The target was a DNA-binding protein from Thermus.

Target sequence: MVLRRNPNPPVQGWTPTEAEWRVYTLCDGRRTEEEVARESGLGEEAYLILARLLRQGLVQPVEGARELCERIVRLLEAHLGGRAKPFAERLRACDSRERLEEEALKVALKVKLTLDKKAGEALEKAIREIFR

Starting nanobody, numbered sequentially along the chain: QVQLQESGGGLVQPGGSLRLSCAASGFTFRNYYMSWVRQAPGEGREWVSSIGPSMPEMYYDDSVKGRFTIARDNVKNTLYLLMDSLKSDDTAVYYCTTADKSNYRSIGGGVWGQGTQVTVSS

A model of the two together, with the target as the first chain:
Amino acid sequence: MVLRRNPNPPVQGWTPTEAEWRVYTLCDGRRTEEEVARESGLGEEAYLILARLLRQGLVQPVEGARELCERIVRLLEAHLGGRAKPFAERLRACDSRERLEEEALKVALKVKLTLDKKAGEALEKAIREIFR
Amino acid sequence: QVQLQESGGGLVQPGGSLRLSCAASGFTFRNYYMSWVRQAPGEGREWVSSIGPSMPEMYYDDSVKGRFTIARDNVKNTLYLLMDSLKSDDTAVYYCTTADKSNYRSIGGGVWGQGTQVTVSS
Repeated sequence: MVLRRNPNPPVQGWTPTEAEWRVYTLCDGRRTEEEVARESGLGEEAYLILARLLRQGLVQPVEGARELCERIVRLLEAHLGGRAKPFAERLRACDSRERLEEEALKVALKVKLTLDKKAGEALEKAIREIFR
Repeated sequence: QVQLQESGGGLVQPGGSLRLSCAASGFTFRNYYMSWVRQAPGEGREWVSSIGPSMPEMYYDDSVKGRFTIARDNVKNTLYLLMDSLKSDDTAVYYCTTADKSNYRSIGGGVWGQGTQVTVSS
């Protein structure tokens, strides 16, 4: 789950501890909860801090490209097996939902035209359903 | 085999704190709802808190809301319960268990650990 700082937090007068501030600032809309915990250097305390920040509304999950990307990569692996790897790497480089949609549809078209027409058509349909 | 092992219980004064851990093995921990359930002497089991596969889904019984914090580490396959502001009514054996997404408050049908004793006394 990718986390970001809430730009309009519902709490008033929040005064973080040094540990809370460290975890909070790592929640940048790009790092997952596991990456935040690891990079904080706080071990298991980081997860307890994240749970509190989430409950207080100070950080929020990003409905984002990373989660959608991994769904699409699983789709690719189901249709292409090991041949999905270079496409997965390409999709993981996308940093927005809109960029990811564009790149995923280009991959489906390439599969349709160069690897397996039936798989490419199935992929295109499934990707359009994900982004509908 | 699926195994759950609780730890971190102990004797504490009212107002004190304890941190419980639950080490999980033998299943894909990150895919499961997990729960803490407690049982006081001579009483039935009572649901305390649940967490979904990721931390935004955190649920608490009203009796512990604001005092307890559930969390999970999906890399180390470990479930946590931080218990602050403990009261004598919190004295129980605490169990971690797997839970069902559609009924995460349910007490039963899951895998259970041996439990860890929490005693709050003056």

Every structure and outcome below was predicted by computation, not measured.

## Design 1: M58L

Per the model, M58L probably impaired recognition of the target relative to the starting binder, which remained the reference. M58, in the binder's CDR2 loop, had rested against A51 in a target helix. With leucine there, the binder could not be placed reliably. Since both side chains are hydrophobic, greasiness alone was apparently not enough.

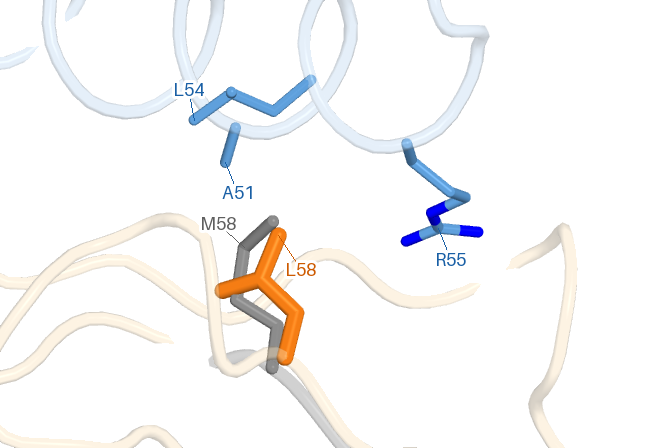
M58L near target A51, L54 and R55, with the old side chain in gray, the new one in orange and target residues in blue. Throughout, dashed lines are the polar contacts of just the one model drawn; the description keeps to bonds found in a majority of the models.

## Design 2: M55Y

M55Y led to a loss of predicted affinity and was set aside. The binder's M55, also in CDR2, had lain against the target's helical residues E33, Y47, L50 and A51. The tyrosine variant gave no dependable complex, perhaps because a broad, rigid ring could not fit where a flexible chain had.

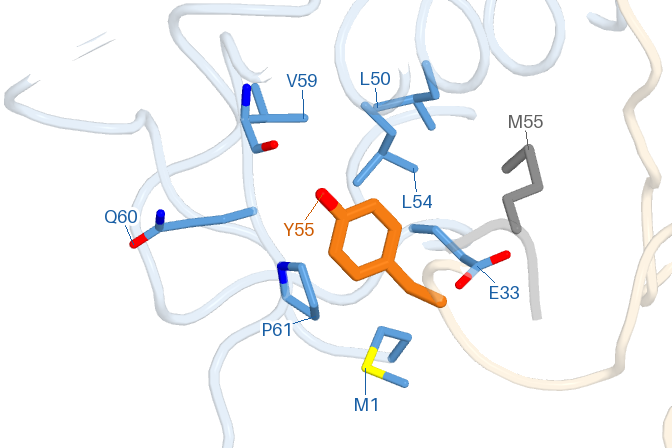
M55Y laid onto the reference pose, with target residues including E33, L50 and L54.

## Design 3: M58Q

The binder bearing M58Q was predicted to stick to the target better than the reference, and replaced it. Glutamine kept methionine's contact with target A51 and added a hydrogen bond to that residue's backbone. Binder P56 also gained contact with target L54. Glutamine has about the reach of methionine but ends in an amide, which likely let it add a polar anchor without giving up the packing.

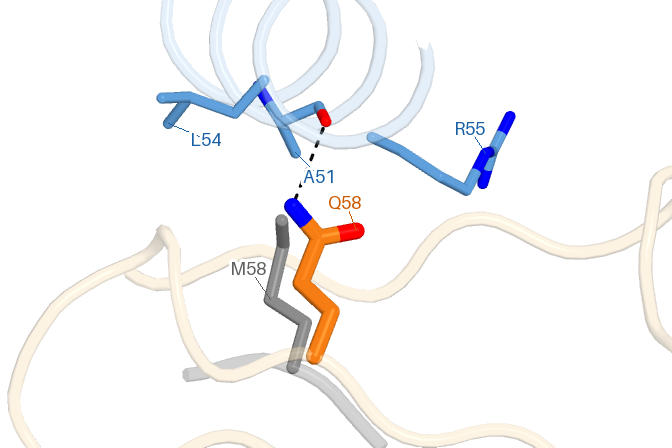
M58Q beside target A51, L54 and R55.

## Design 4: Q58I

Introducing Q58I brought a steep decline in predicted binding, so Q58 stayed. Isoleucine's side chain cannot form glutamine's hydrogen bond to the target's A51 backbone, and no trustworthy binding mode emerged. Its shorter, branched shape may also have hindered packing.

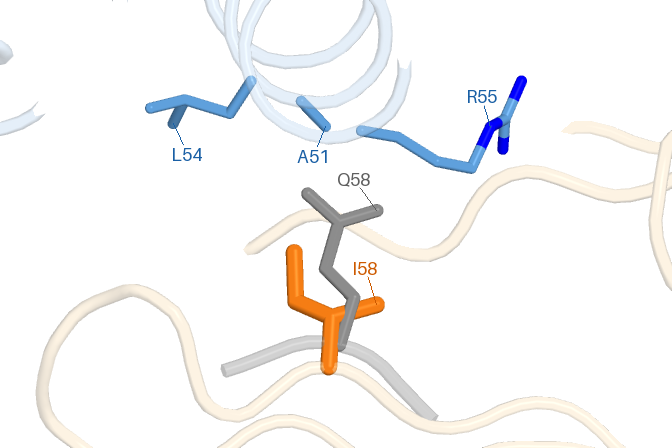
Q58I laid onto the reference pose, near target A51, L54 and R55.

## Design 5: S54I+M55P+P56R

With S54I+M55P+P56R, the binder's modelled hold on the target became far looser, and the edits were dropped. In the reference, binder S54 had grazed target M1, binder M55 had met the patch around target L50, and binder P56 had touched target L54 and P61. The variant's placement was uncertain. Proline restricts the backbone, and arginine would bring charge to a nonpolar surface, but the effects could not be separated.

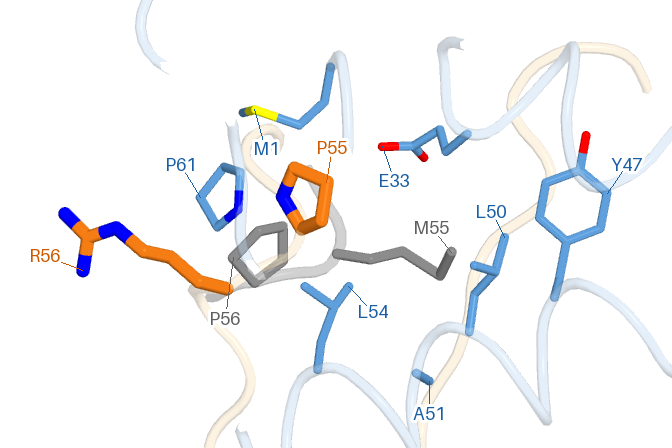
M55P+P56R laid onto the reference pose, with target residues including E33, L50, L54 and P61.

## Design 6: M55I

For M55I, computed affinity was lower than for the reference, which was retained. Isoleucine kept the contacts with target E33, L50 and A51 but traded target Y47 for L54, while binder Y80 gained a hydrogen bond to target E44. These contacts did not clearly explain the decline, although branching next to the backbone may have suited the loop poorly.

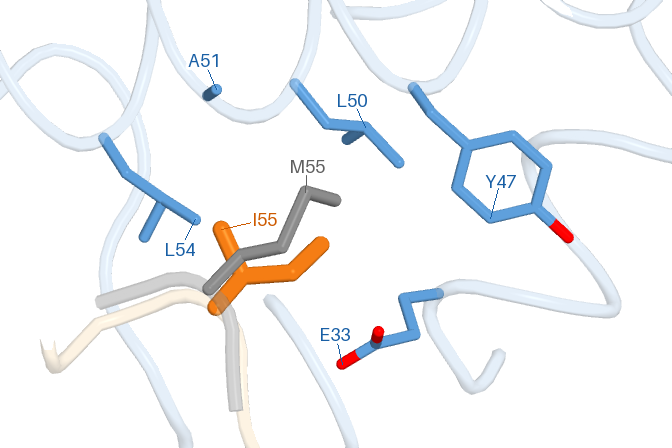
M55I among target E33, Y47, L50, A51 and L54.

## Design 7: P53L+M55L+S106G

According to the model, P53L+M55L+S106G probably enhanced recognition, and this design became the reference. Binder L55 touched target E33 and L50, lacked methionine's contacts with Y47 and A51, and formed a hydrogen bond to E33 through its own backbone. Binder positions 53 in CDR2 and 106 in CDR3 made no lasting target contact before or after. The new bond was a plausible contributor, but removing a proline and adding a glycine can reshape loops, so no single edit could take the credit.

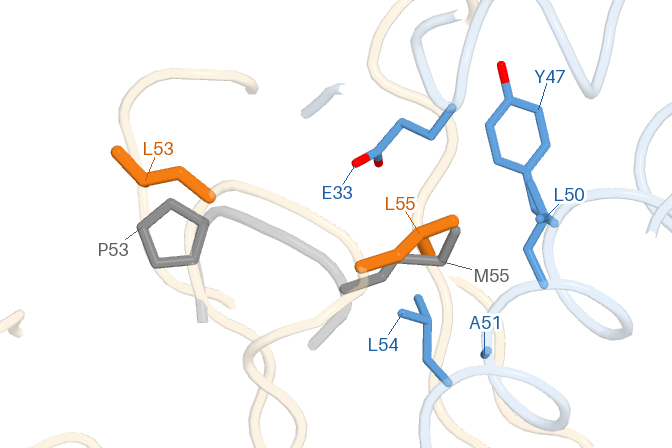
M55L+P53L, shown with target E33, Y47, L50, A51 and L54.

## Design 8: P56W

P56W produced a gain in predicted affinity and was carried into the reference. Tryptophan met the same target residues as proline had: M1, L54 and P61. Its large ring probably covered this nonpolar surface more fully. Elsewhere, binder S54 settled against target M1, and the binder's framework residue Y60 gained a hydrogen bond to target R55, so some of the benefit may have been indirect.

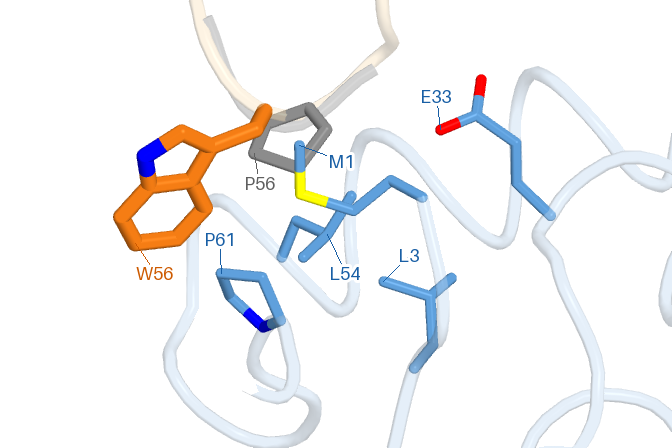
P56W with target M1, L3, E33, L54 and P61.

## Design 9: L55H

The binder carrying L55H was expected to stick less well than the reference, so leucine stayed. In that reference, binder L55 touched target E33, Y47 and L50. Histidine kept the backbone hydrogen bond to E33 and also bonded to it through its side chain, but exchanged the L50 contact for one with target A51. The added polar bond apparently did not make up for losing leucine's nonpolar fit.

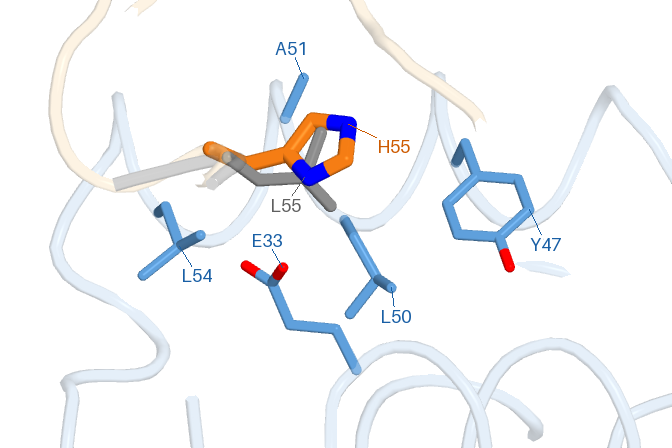
L55H among target E33, Y47, L50, A51 and L54.

## Design 10: S54N+W56A+Q58I

Introducing S54N+W56A+Q58I gave a sharp decline in modelled binding, and the reference stood. No reliable complex was obtained. The edits altered the serine beside target M1, removed the ring lying on target M1, L54 and P61, and eliminated the amide bonded to target A51. Q58I had been very damaging alone in design 4, though its share here was unknown.

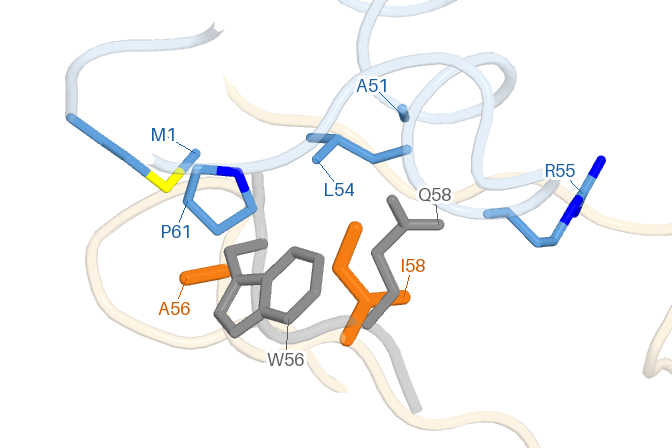
W56A+Q58I with target M1, A51, L54, R55 and P61.

## Design 11: S54Y+L55Y+Q58W

S54Y+L55Y+Q58W made the predicted hold much looser and was not kept. Large aromatic groups replaced the binder residues facing target M1, the patch around target L50, and target A51. Crowding and loss of the glutamine hydrogen bond were plausible causes, but the structure was too uncertain to show either.

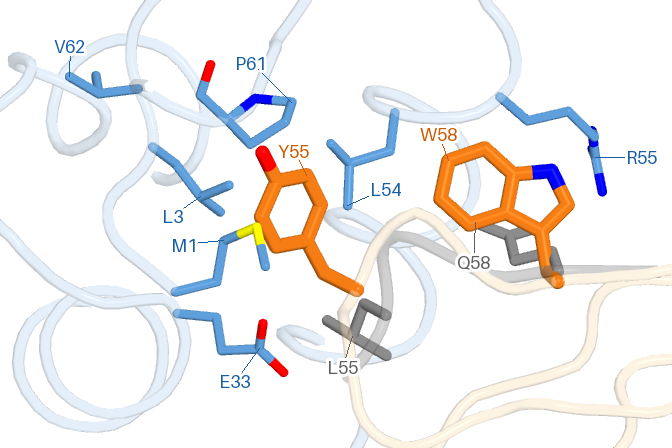
L55Y+Q58W laid onto the reference pose, with target residues including M1, E33, L54 and R55.

## Design 12: S54Y

For S54Y, predicted affinity was similar to that of the reference, which kept its serine. Tyrosine only brushed target M1, where serine had made fuller contact. Binder L55 lost its hydrogen bond to target E33 and its packing with E33 and Y47, meeting target A51 and L54 instead, while binder W56 reached target L3. The gains and losses seemed to cancel.

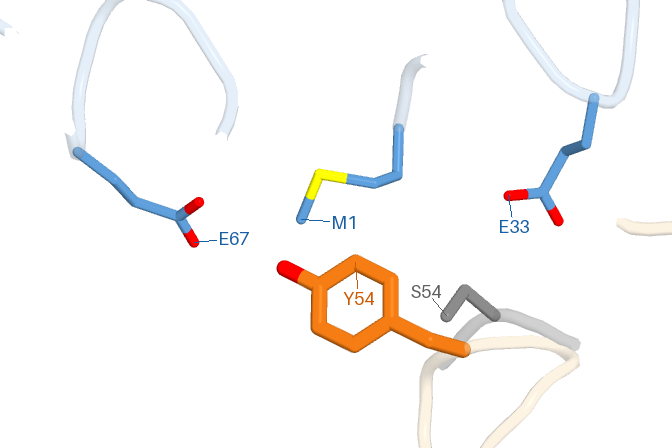
S54Y with target M1, E33 and E67.

## Design 13: L55A+W56L+Q58L

Per the model, L55A+W56L+Q58L probably impaired recognition severely, leaving the reference unchanged. The binder found no well-defined position on the target. Smaller side chains at binder positions 55 and 56 would cover less of the surfaces around target L50 and P61, and leucine at 58 could not reproduce the hydrogen bond to target A51. Any of these could have contributed.

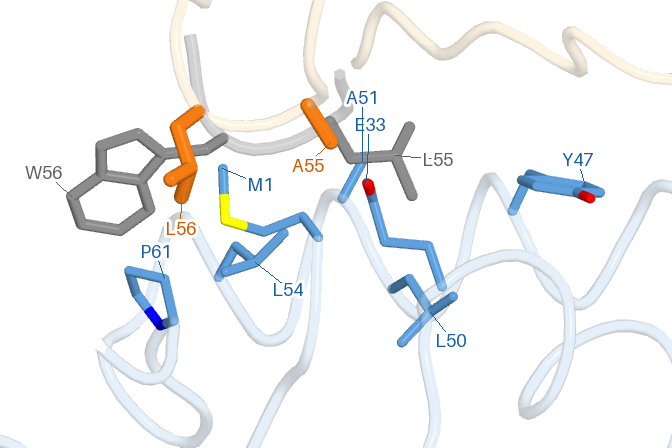
L55A+W56L with target residues including M1, E33, L50 and P61.

## Design 14: L55Y+W56S+Q58F

L55Y+W56S+Q58F led to a large loss of predicted affinity and was discarded. Its contacts could not be assigned with confidence. The edits took away the ring that had covered target M1, L54 and P61 and put rings at the positions facing target L50 and A51. Aromatic bulk therefore seemed useful only in particular places along the loop.

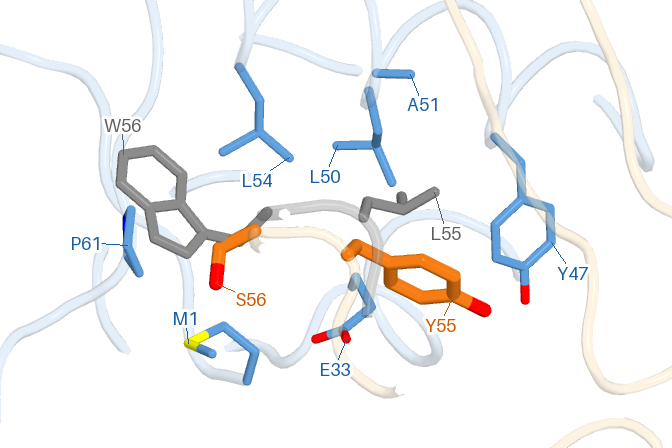
L55Y+W56S with target residues including M1, Y47, L50 and P61.

## Design 15: S54N+Q58I+I107V

The binder bearing S54N+Q58I+I107V was predicted to stick far worse than the reference and was not carried forward. Binder S54 had touched target M1 and binder Q58 had bonded to target A51, whereas I107 in CDR3 had no persistent contact. The variant gave no credible arrangement despite retaining W56. This was consistent with the harm from Q58I alone, without excluding effects of the other edits.

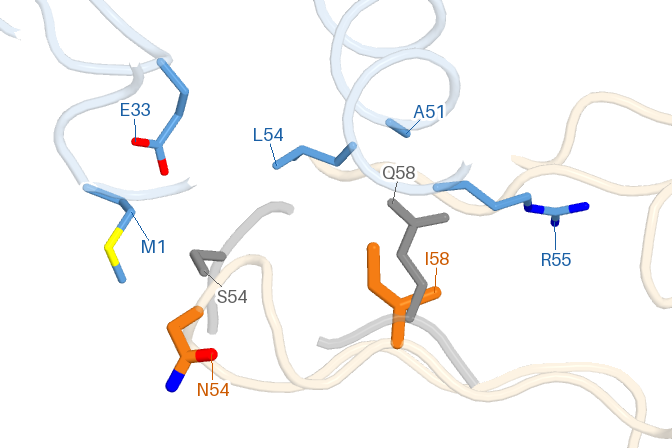
S54N+Q58I with target M1, E33, A51, L54 and R55.

## Design 16: L55Y

Introducing L55Y caused a steep decline in computed binding, and the reference was kept. Leucine had nestled against target E33, Y47 and L50, with its backbone bonded to E33. As in design 2, tyrosine left the binder's placement unresolved. A decline in both backgrounds suggested that this site accommodated the large ring poorly.

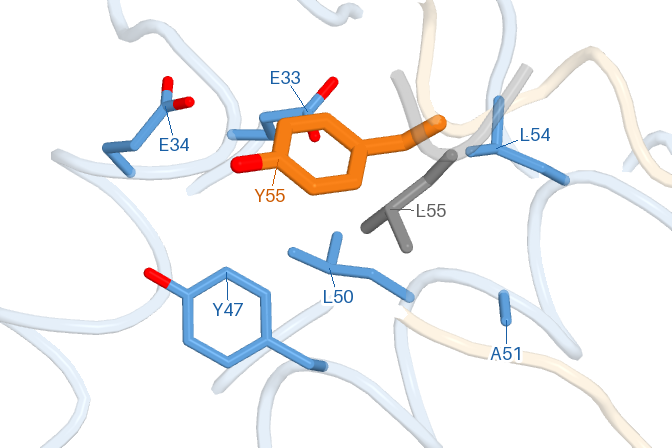
L55Y laid onto the reference pose, with target residues including E33, Y47 and L50.

## The final design

Design 8 was the best overall. It carried P53L+M55L+P56W+M58Q+S106G and ranked far above the starting binder in predicted binding.

Final sequence: QVQLQESGGGLVQPGGSLRLSCAASGFTFRNYYMSWVRQAPGEGREWVSSIGLSLWEQYYDDSVKGRFTIARDNVKNTLYLLMDSLKSDDTAVYYCTTADKSNYRGIGGGVWGQGTQVTVSS

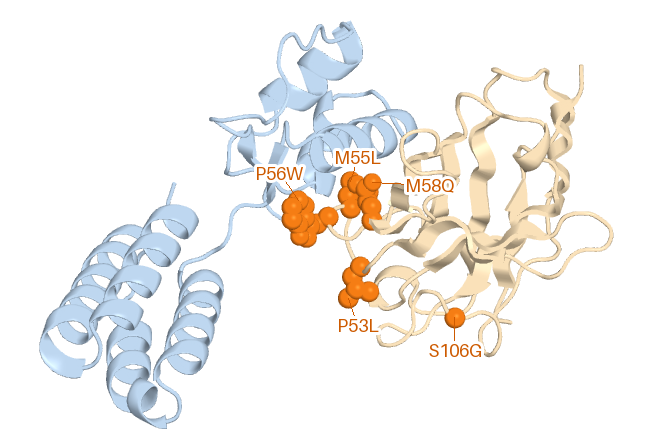
The whole final complex, with the target in pale blue, the binder in pale orange and the side chains that differ from the start as orange spheres.

## What the predictions favored

The modelled interface combined CDR2 with a face of the binder's framework. Binder R19 formed a salt bridge with target E44, to which binder Y80 was hydrogen bonded. Binder A71, D73 and L82 lay against the patch formed by target Y47 and L48, while binder Y60, T69 and the F68 backbone formed hydrogen bonds with target R55. These framework positions were never edited, so their preferences remained untested.

Within CDR2, the predictions favored leucine at 55 against target E33, Y47 and L50, although it arrived together with P53L+S106G. They favored tryptophan's broad ring at 56 over target M1, L54 and P61, and glutamine at 58, long and polar enough to bond to the target's A51 backbone. Binder position 54 accepted either serine or tyrosine. They disfavored tyrosine, histidine and isoleucine at 55, the branched hydrophobic residues leucine and isoleucine at 58, and every combination tried that replaced W56 or Q58.